The target was a nuclear transport factor 2 family protein from Gammaproteobacteria. The site was a mostly helical surface bordered by loops and short stretches of strand, and the binder was a nanobody (VHH).

Target sequence: MEHTLIQAVIDAEQQLRSAMVCSNIETLHDLLADELIFINHLGHRVSKQEDIALHQSGLLSITSIALSGMQVHAYGDCGLVHVNADITANYQGAESNGCFAFSRVWLKKGQKVQVISAQSTPVVA

Starting nanobody: QLQLVESGGGLVQAGGSMRLSCAASRNIFNYIIGWHRQAPGKQRELVAKIIFSYSKYADSVKGRFTISRDNTKNTVYLQMNSLKVEDTAVYYCAAQRTLKKEEYWGQGTQVTVSS

The predicted pose of the binder on its target:
Amino acid sequence: MEHTLIQAVIDAEQQLRSAMVCSNIETLHDLLADELIFINHLGHRVSKQEDIALHQSGLLSITSIALSGMQVHAYGDCGLVHVNADITANYQGAESNGCFAFSRVWLKKGQKVQVISAQSTPVVA
Amino acid sequence: QLQLVESGGGLVQAGGSMRLSCAASRNIFNYIIGWHRQAPGKQRELVAKIIFSYSKYADSVKGRFTISRDNTKNTVYLQMNSLKVEDTAVYYCAAQRTLKKEEYWGQGTQVTVSS
């Protein structure tokens, strides 16, 4: 059970990365929980609706995400992910490039997993 | 089904200011709202866009124009300062609900900047 959940979370992390780079709204809708709160690198609380709107409007445009150092732990129906991301992006008309340490909580919901909580912290070189 | 009506256009001297309004027929909270403009013989271009508290501007108007919204009046504004002759165009309000492909457009309002 836990090995199956961990693999599902690993696969979902790759789908999330791809959806963010492509601004795939339908995939983001499927991967993000309605109750999601994401605390971004500026400390702003961003809902699922706001995140999707940023992608759909083009106010957030991500050119690349390179993931490294991913660790996944299972706790019941939750998968906890810690991962570093090297991101090239434009946010509200300004470059928003950098390396960020992410923490994400994925919750099993039937046959799929969704992100219910996420936070990023800038990594200072 | 969403109806958008622009107002506030007209003739203004270069260096002047003007405020455009886009009144919506219903609540626009979950709508991405944009101002676009089309000068004679040119393609329509994005001027400014707003959703929730997030906004973006074309480089040509950054620092001079401000987009804002009043959710209690279902209205989006474009405050245009330091107007230039190059800002002369028909200005259109456009709206798109999140997760939907449909776009709604107003009829446009003429802005003419004279030297």

All structures and outcomes here came from computational prediction, and none was confirmed by experiment. Residues are numbered sequentially along each chain, without an antibody numbering scheme.

## Variant 1: K49N

In this model, K49N appeared to leave the nanobody far worse at binding the target. Lys49, in CDR2, had hydrogen-bonded to the backbone of target Ser57 and rested against target Ser57 and Leu59. With asparagine, the binder could not be placed reliably. The shorter polar side chain probably could not reproduce lysine's reach or its hydrocarbon contact.

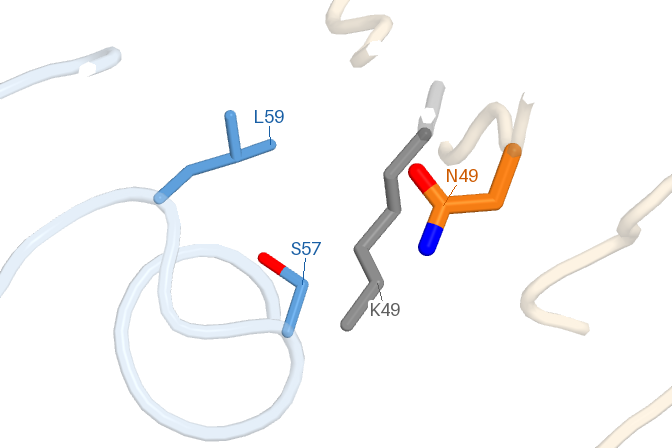
K49N beside target Ser57 and Leu59, with the old side chain gray, the new one orange and target residues blue. Each close-up shows one of several predicted models, with close polar atoms joined by dashes; the description keeps to bonds found in a majority of the models.

## Variant 2: K49S

Predicted binding to the target, given K49S, dropped steeply. No dependable binding arrangement emerged, so there were no new contacts to inspect. Serine can donate a hydrogen bond, but its hydroxyl sits close to the main chain, plausibly too far from target Ser57 to stand in for lysine's amine.

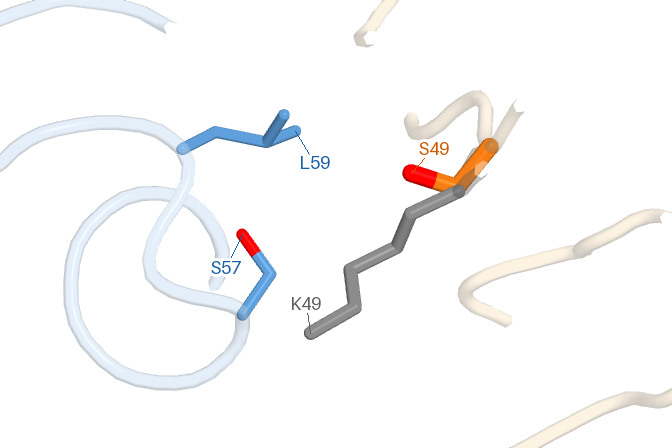
K49S with target Ser57 and Leu59.

## Variant 3: Y54F

The Y54F variant was predicted to bind on par with the starting design, which was kept. Both rings at this CDR2 position lay against target Glu50, Leu54 and Gln92. Phenylalanine lacks only the hydroxyl, which suggested that the aromatic ring supplied most of the useful contact in this design.

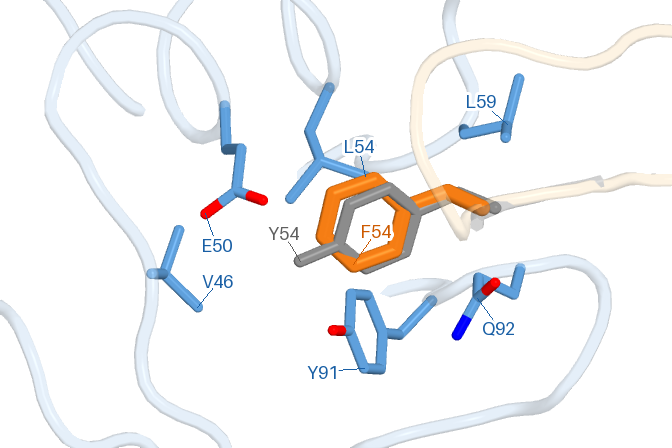
Y54F among target Val46, Glu50, Leu54, Leu59, Tyr91 and Gln92.

## Variant 4: R97E

When the binder took on R97E, the result was a predicted improvement in binding, and the swap was carried forward. This CDR3 residue made a backbone hydrogen bond to target Gln56 both before and after, so the contacts did not explain the gain. Removing a long, positively charged side chain may have helped indirectly, through electrostatics or loop shape.

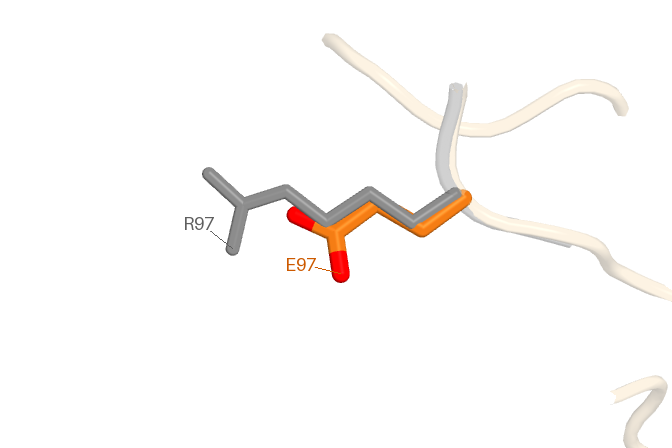
R97E, with no target residue near enough to be drawn.

## Variant 5: I51L

Modelled binding with I51L worsened sharply against the best design so far. Ile51, in CDR2, had sat against target Ala53, whereas the leucine variant gave no trustworthy complex. Leucine has the same volume and similar hydrophobicity but branches one carbon farther out, so shape was the likely problem.

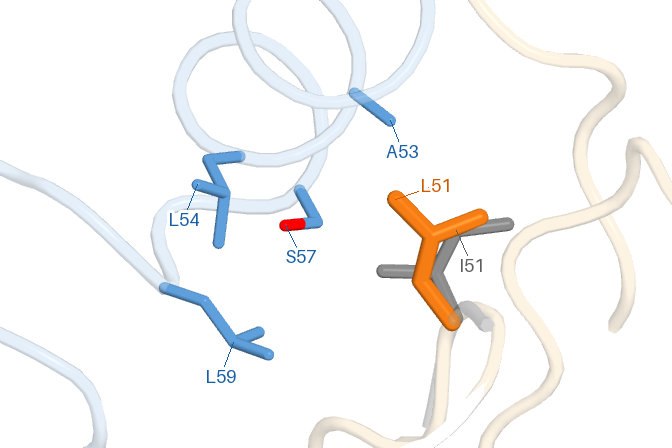
I51L laid onto the earlier design's pose, with target Ala53, Leu54, Ser57 and Leu59.

## Variant 6: T98F

In the model, T98F appeared to make the nanobody a much poorer binder. Thr98, in CDR3, had also touched target Ala53, and with phenylalanine the binder's placement became uncertain. An alanine lets a partner come close to the helix backbone, which probably left too little room for a rigid ring.

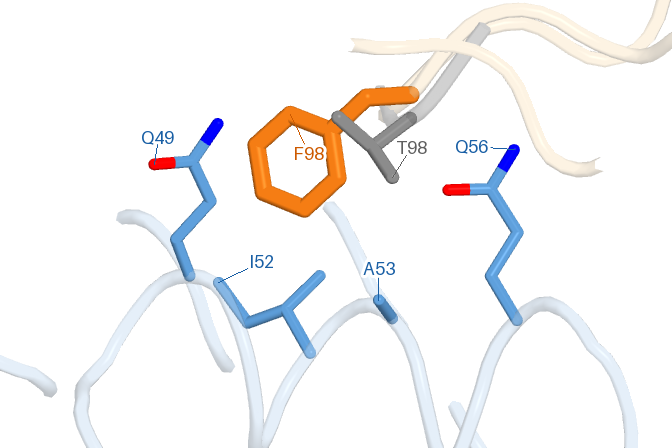
T98F with target Gln49, Ile52, Ala53 and Gln56.

## Variant 7: I32Y

Given I32Y, computed binding fell far below that of the best design so far. Ile32, in CDR1, had leaned on target Gln56 and Ser57 at the end of the helix. The tyrosine variant had no reliable docking, perhaps because its large, flat ring could not fit a space suited to isoleucine.

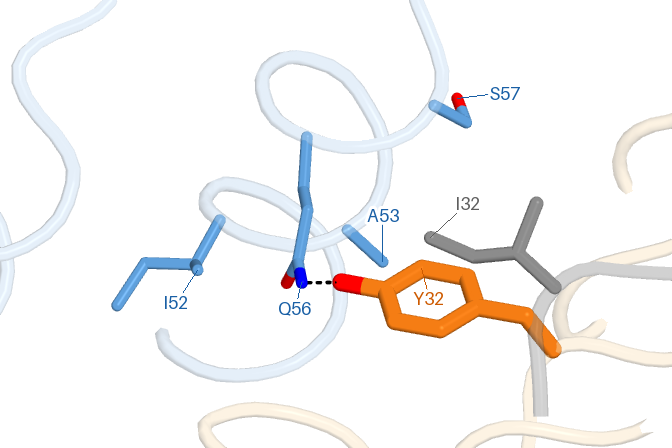
I32Y with target Ile52, Ala53, Gln56 and Ser57.

## Variant 8: I51V

The I51V variant was predicted to bind more tightly than the best design so far, and the swap was kept alongside R97E. Binder Val51 preserved the contact with target Ala53 using one carbon fewer. Valine, like isoleucine and unlike leucine, branches at the beta carbon, next to the backbone. The three residues together suggested a snug space that preferred early branching and little length.

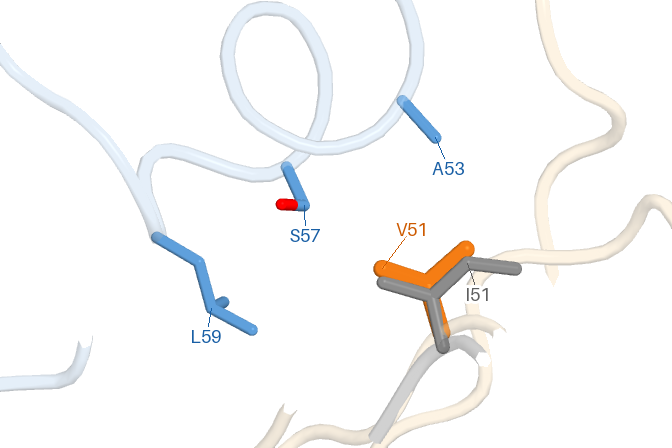
I51V with target Ala53, Ser57 and Leu59.

## Variant 9: E97Q

Giving the binder E97Q brought no appreciable change in predicted binding, so Glu97 stayed. The backbone hydrogen bond to target Gln56 persisted. Since neutral glutamine did about as well as glutamate, the earlier gain probably owed more to losing arginine than to adding a negative charge.

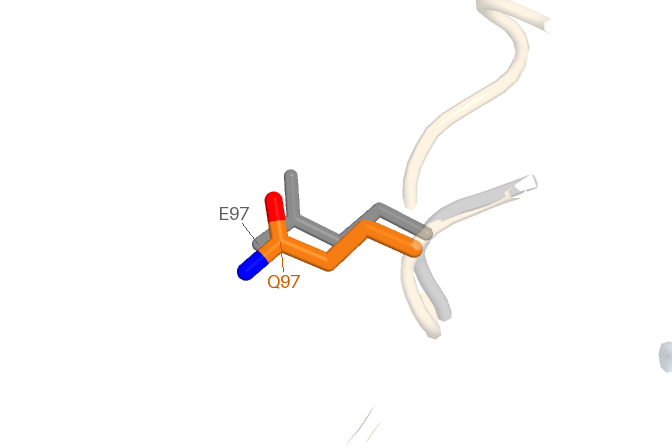
E97Q, with no target residue close enough to appear.

## Variant 10: K49Y

Predicted binding with K49Y worsened greatly. Binder Lys49 had engaged target Ser57 and Leu59, but no credible complex was found for tyrosine. Length and a polar tip were apparently insufficient, perhaps because a stiff ring cannot follow the path of lysine's slender, flexible chain.

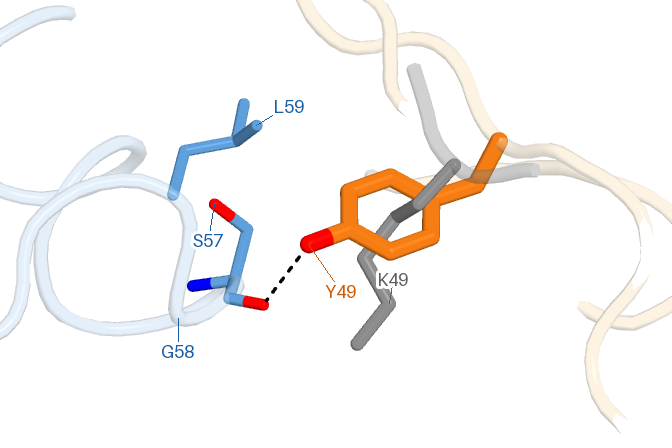
K49Y with target Ser57, Gly58 and Leu59.

## Variant 11: K49A

As modelled, K49A appeared to leave the nanobody worse at binding. Alanine lost the hydrogen bond and packing with target Ser57 and only grazed target Leu59, consistent with a need for lysine's reach. The loss was milder than with asparagine, serine or tyrosine, a difference the contacts did not explain.

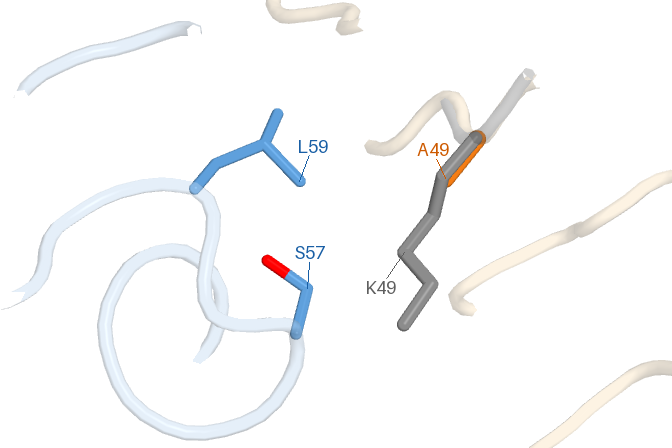
K49A with target Ser57 and Leu59.

## Variant 12: I32V

Expected binding to the target, given I32V, dropped heavily. Binder Val32 still met target Ser57 but no longer reached target Gln56. The same one-carbon trim had helped at binder position 51, but here that carbon seemed necessary to span both target residues.

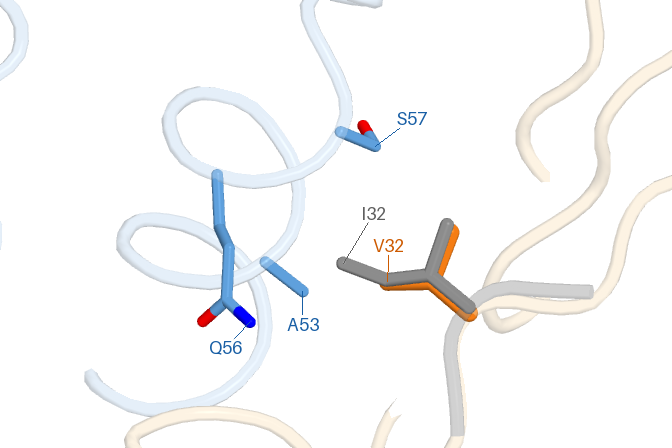
I32V with target Ala53, Gln56 and Ser57.

## Variant 13: I32L

The I32L variant was predicted to bind far more loosely than the best design so far. Leucine kept contact with both target Gln56 and Ser57, so a missing partner could not account for the loss. With larger, smaller and equal-sized replacements all faring badly, this position appeared to depend on isoleucine's exact shape.

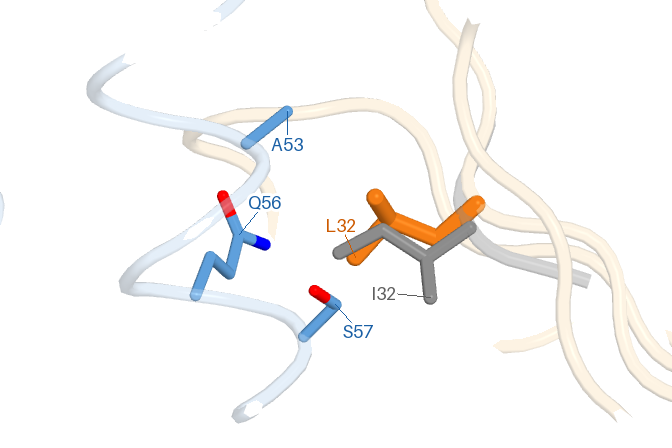
I32L with target Ala53, Gln56 and Ser57.

## Variant 14: T98I

When the binder took on T98I, computed binding improved, and the swap joined I51V/R97E in the best design so far. Isoleucine rested on target Ala53 just as threonine had. It retains threonine's beta branch while replacing the hydroxyl with an ethyl group, plausibly a better match for alanine's nonpolar methyl without the bulk of phenylalanine.

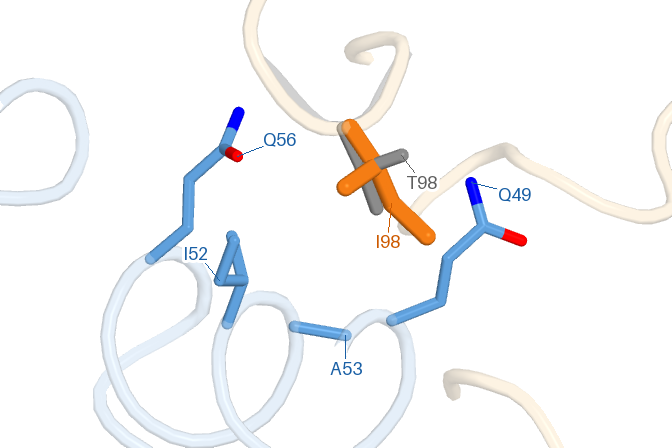
T98I with target Gln49, Ile52, Ala53 and Gln56.

## Variant 15: S55T

Predicted binding with S55T held, and the swap was not adopted. Serine and threonine at this CDR2 position both made a backbone hydrogen bond to target Gln92, in a loop. The extra methyl found no new partner, which may be why it mattered little.

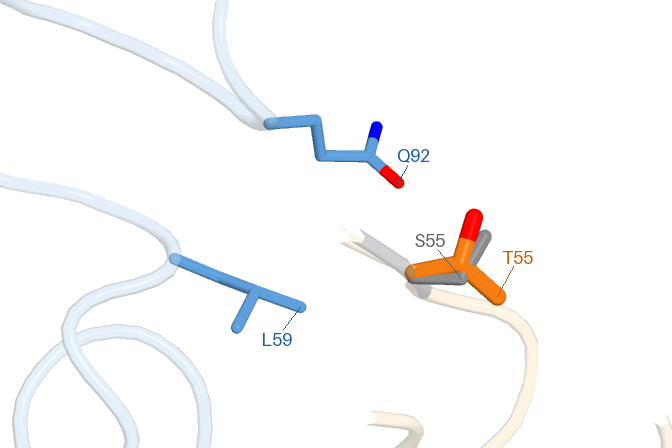
S55T with target Leu59 and Gln92.

## Variant 16: S55A

In this model, S55A appeared to leave the nanobody no better or worse at binding, so Ser55 remained. The backbone hydrogen bond to target Gln92 survived removal of the hydroxyl. Together with the threonine result, this suggested that the position worked through its main chain.

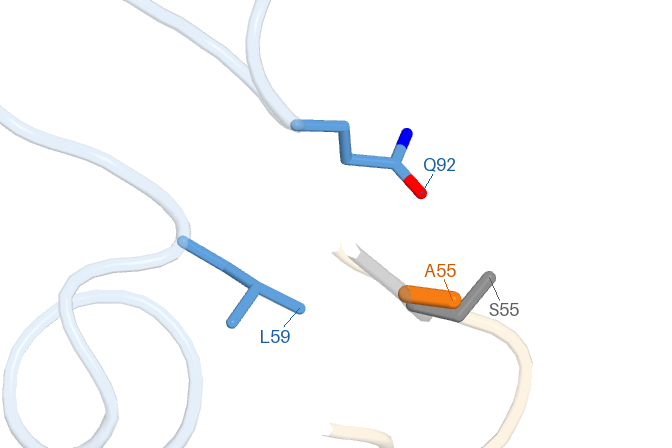
S55A with target Leu59 and Gln92.

## Variant 17: L99G

Given L99G, predicted binding to the target dropped. In the best design so far, Leu99 of CDR3 covered target Ile25, His29 and Ile52 and made a backbone hydrogen bond to target Gln56. Glycine kept only that bond. Uncovering this largely hydrophobic patch was the likely cost, possibly compounded by a more flexible loop.

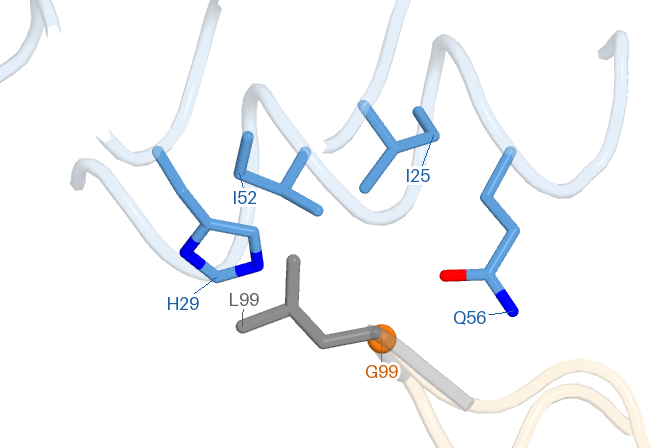
L99G with target Ile25, His29, Ile52 and Gln56.

## Variant 18: I98G

The I98G variant was computed to bind far more weakly than the best design so far. The side chain that had met target Ala53 was gone, and the binder could no longer be positioned with confidence. Since glycine and phenylalanine both did poorly, the position seemed to need its space filled without crowding.

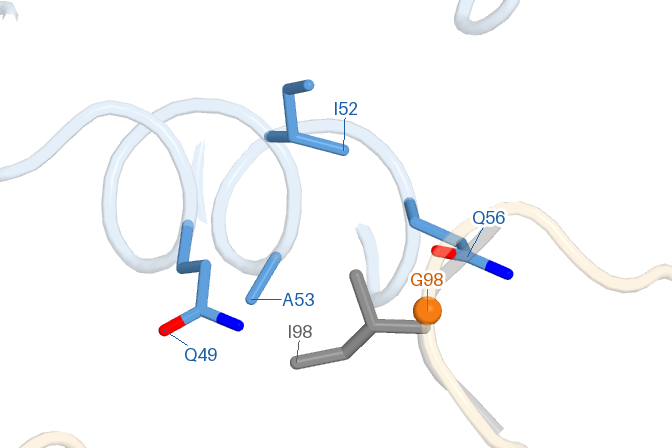
I98G with target Gln49, Ile52, Ala53 and Gln56.

## Variant 19: L99Y

Putting L99Y into the binder produced essentially no change in predicted binding, and Leu99 was retained. Tyrosine kept the contact with target Ile52 and the backbone hydrogen bond to target Gln56, but lost target Ile25 and His29. Elsewhere, target Gln49 gained a contact with binder Ile98 and recovered a hydrogen bond with binder Asn30 that the starting design had made. These gains may have offset the losses.

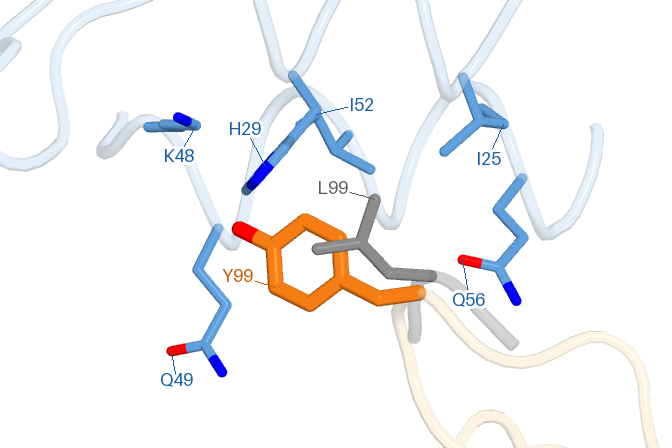
L99Y among target Ile25, His29, Lys48, Gln49, Ile52 and Gln56.

## The best design and the target's preferences

The best design overall carried I51V/R97E/T98I. It ranked far above the starting nanobody in predicted binding, and its interface was modelled with confidence.

Final nanobody: QLQLVESGGGLVQAGGSMRLSCAASRNIFNYIIGWHRQAPGKQRELVAKIVFSYSKYADSVKGRFTISRDNTKNTVYLQMNSLKVEDTAVYYCAAQEILKKEEYWGQGTQVTVSS

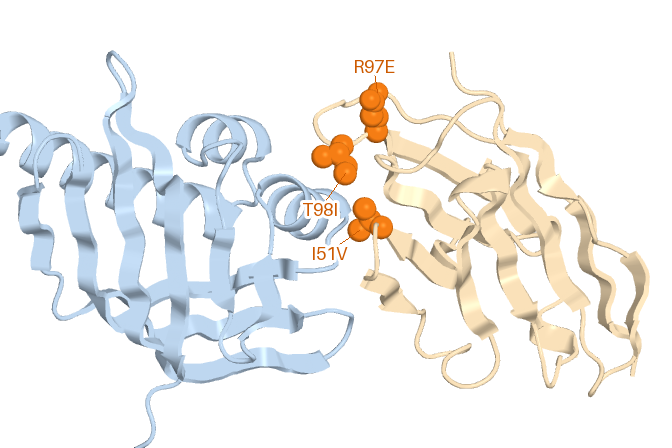
The whole final complex, with the target pale blue, the binder pale orange and the side chains changed by I51V/R97E/T98I as orange spheres.

The predictions favored a close fit around the target's helical Ala53, Gln56 and Ser57, built from beta-branched hydrophobic side chains sized for each spot. On the binder, that meant Val51 and Ile98 against target Ala53, and Ile32 across target Gln56 and Ser57. They also favored binder Lys49, with its reach to the target's Ser57 backbone and Leu59, and a sizeable side chain such as leucine or tyrosine at binder position 99 over target Ile52.

There was more latitude elsewhere on the binder. Position 55 accepted serine, threonine or alanine, and position 97 preferred glutamate to arginine, with glutamine about as good as glutamate. Position 54 accepted either ring tried, although the final design's Tyr54 made a hydrogen bond to target Glu50 that was absent when phenylalanine was tested. Binder Phe52, Lys56 and Lys100 also touched the target but were never varied.

The predictions argued against replacing binder Lys49 or Ile32, placing aromatic rings at binder positions 32, 49 or 98, and cutting positions 98 or 99 back to glycine. They also argued against treating isoleucine, leucine and valine as interchangeable: at binder positions 32 and 51, moving a single branch was enough for a large loss in predicted binding.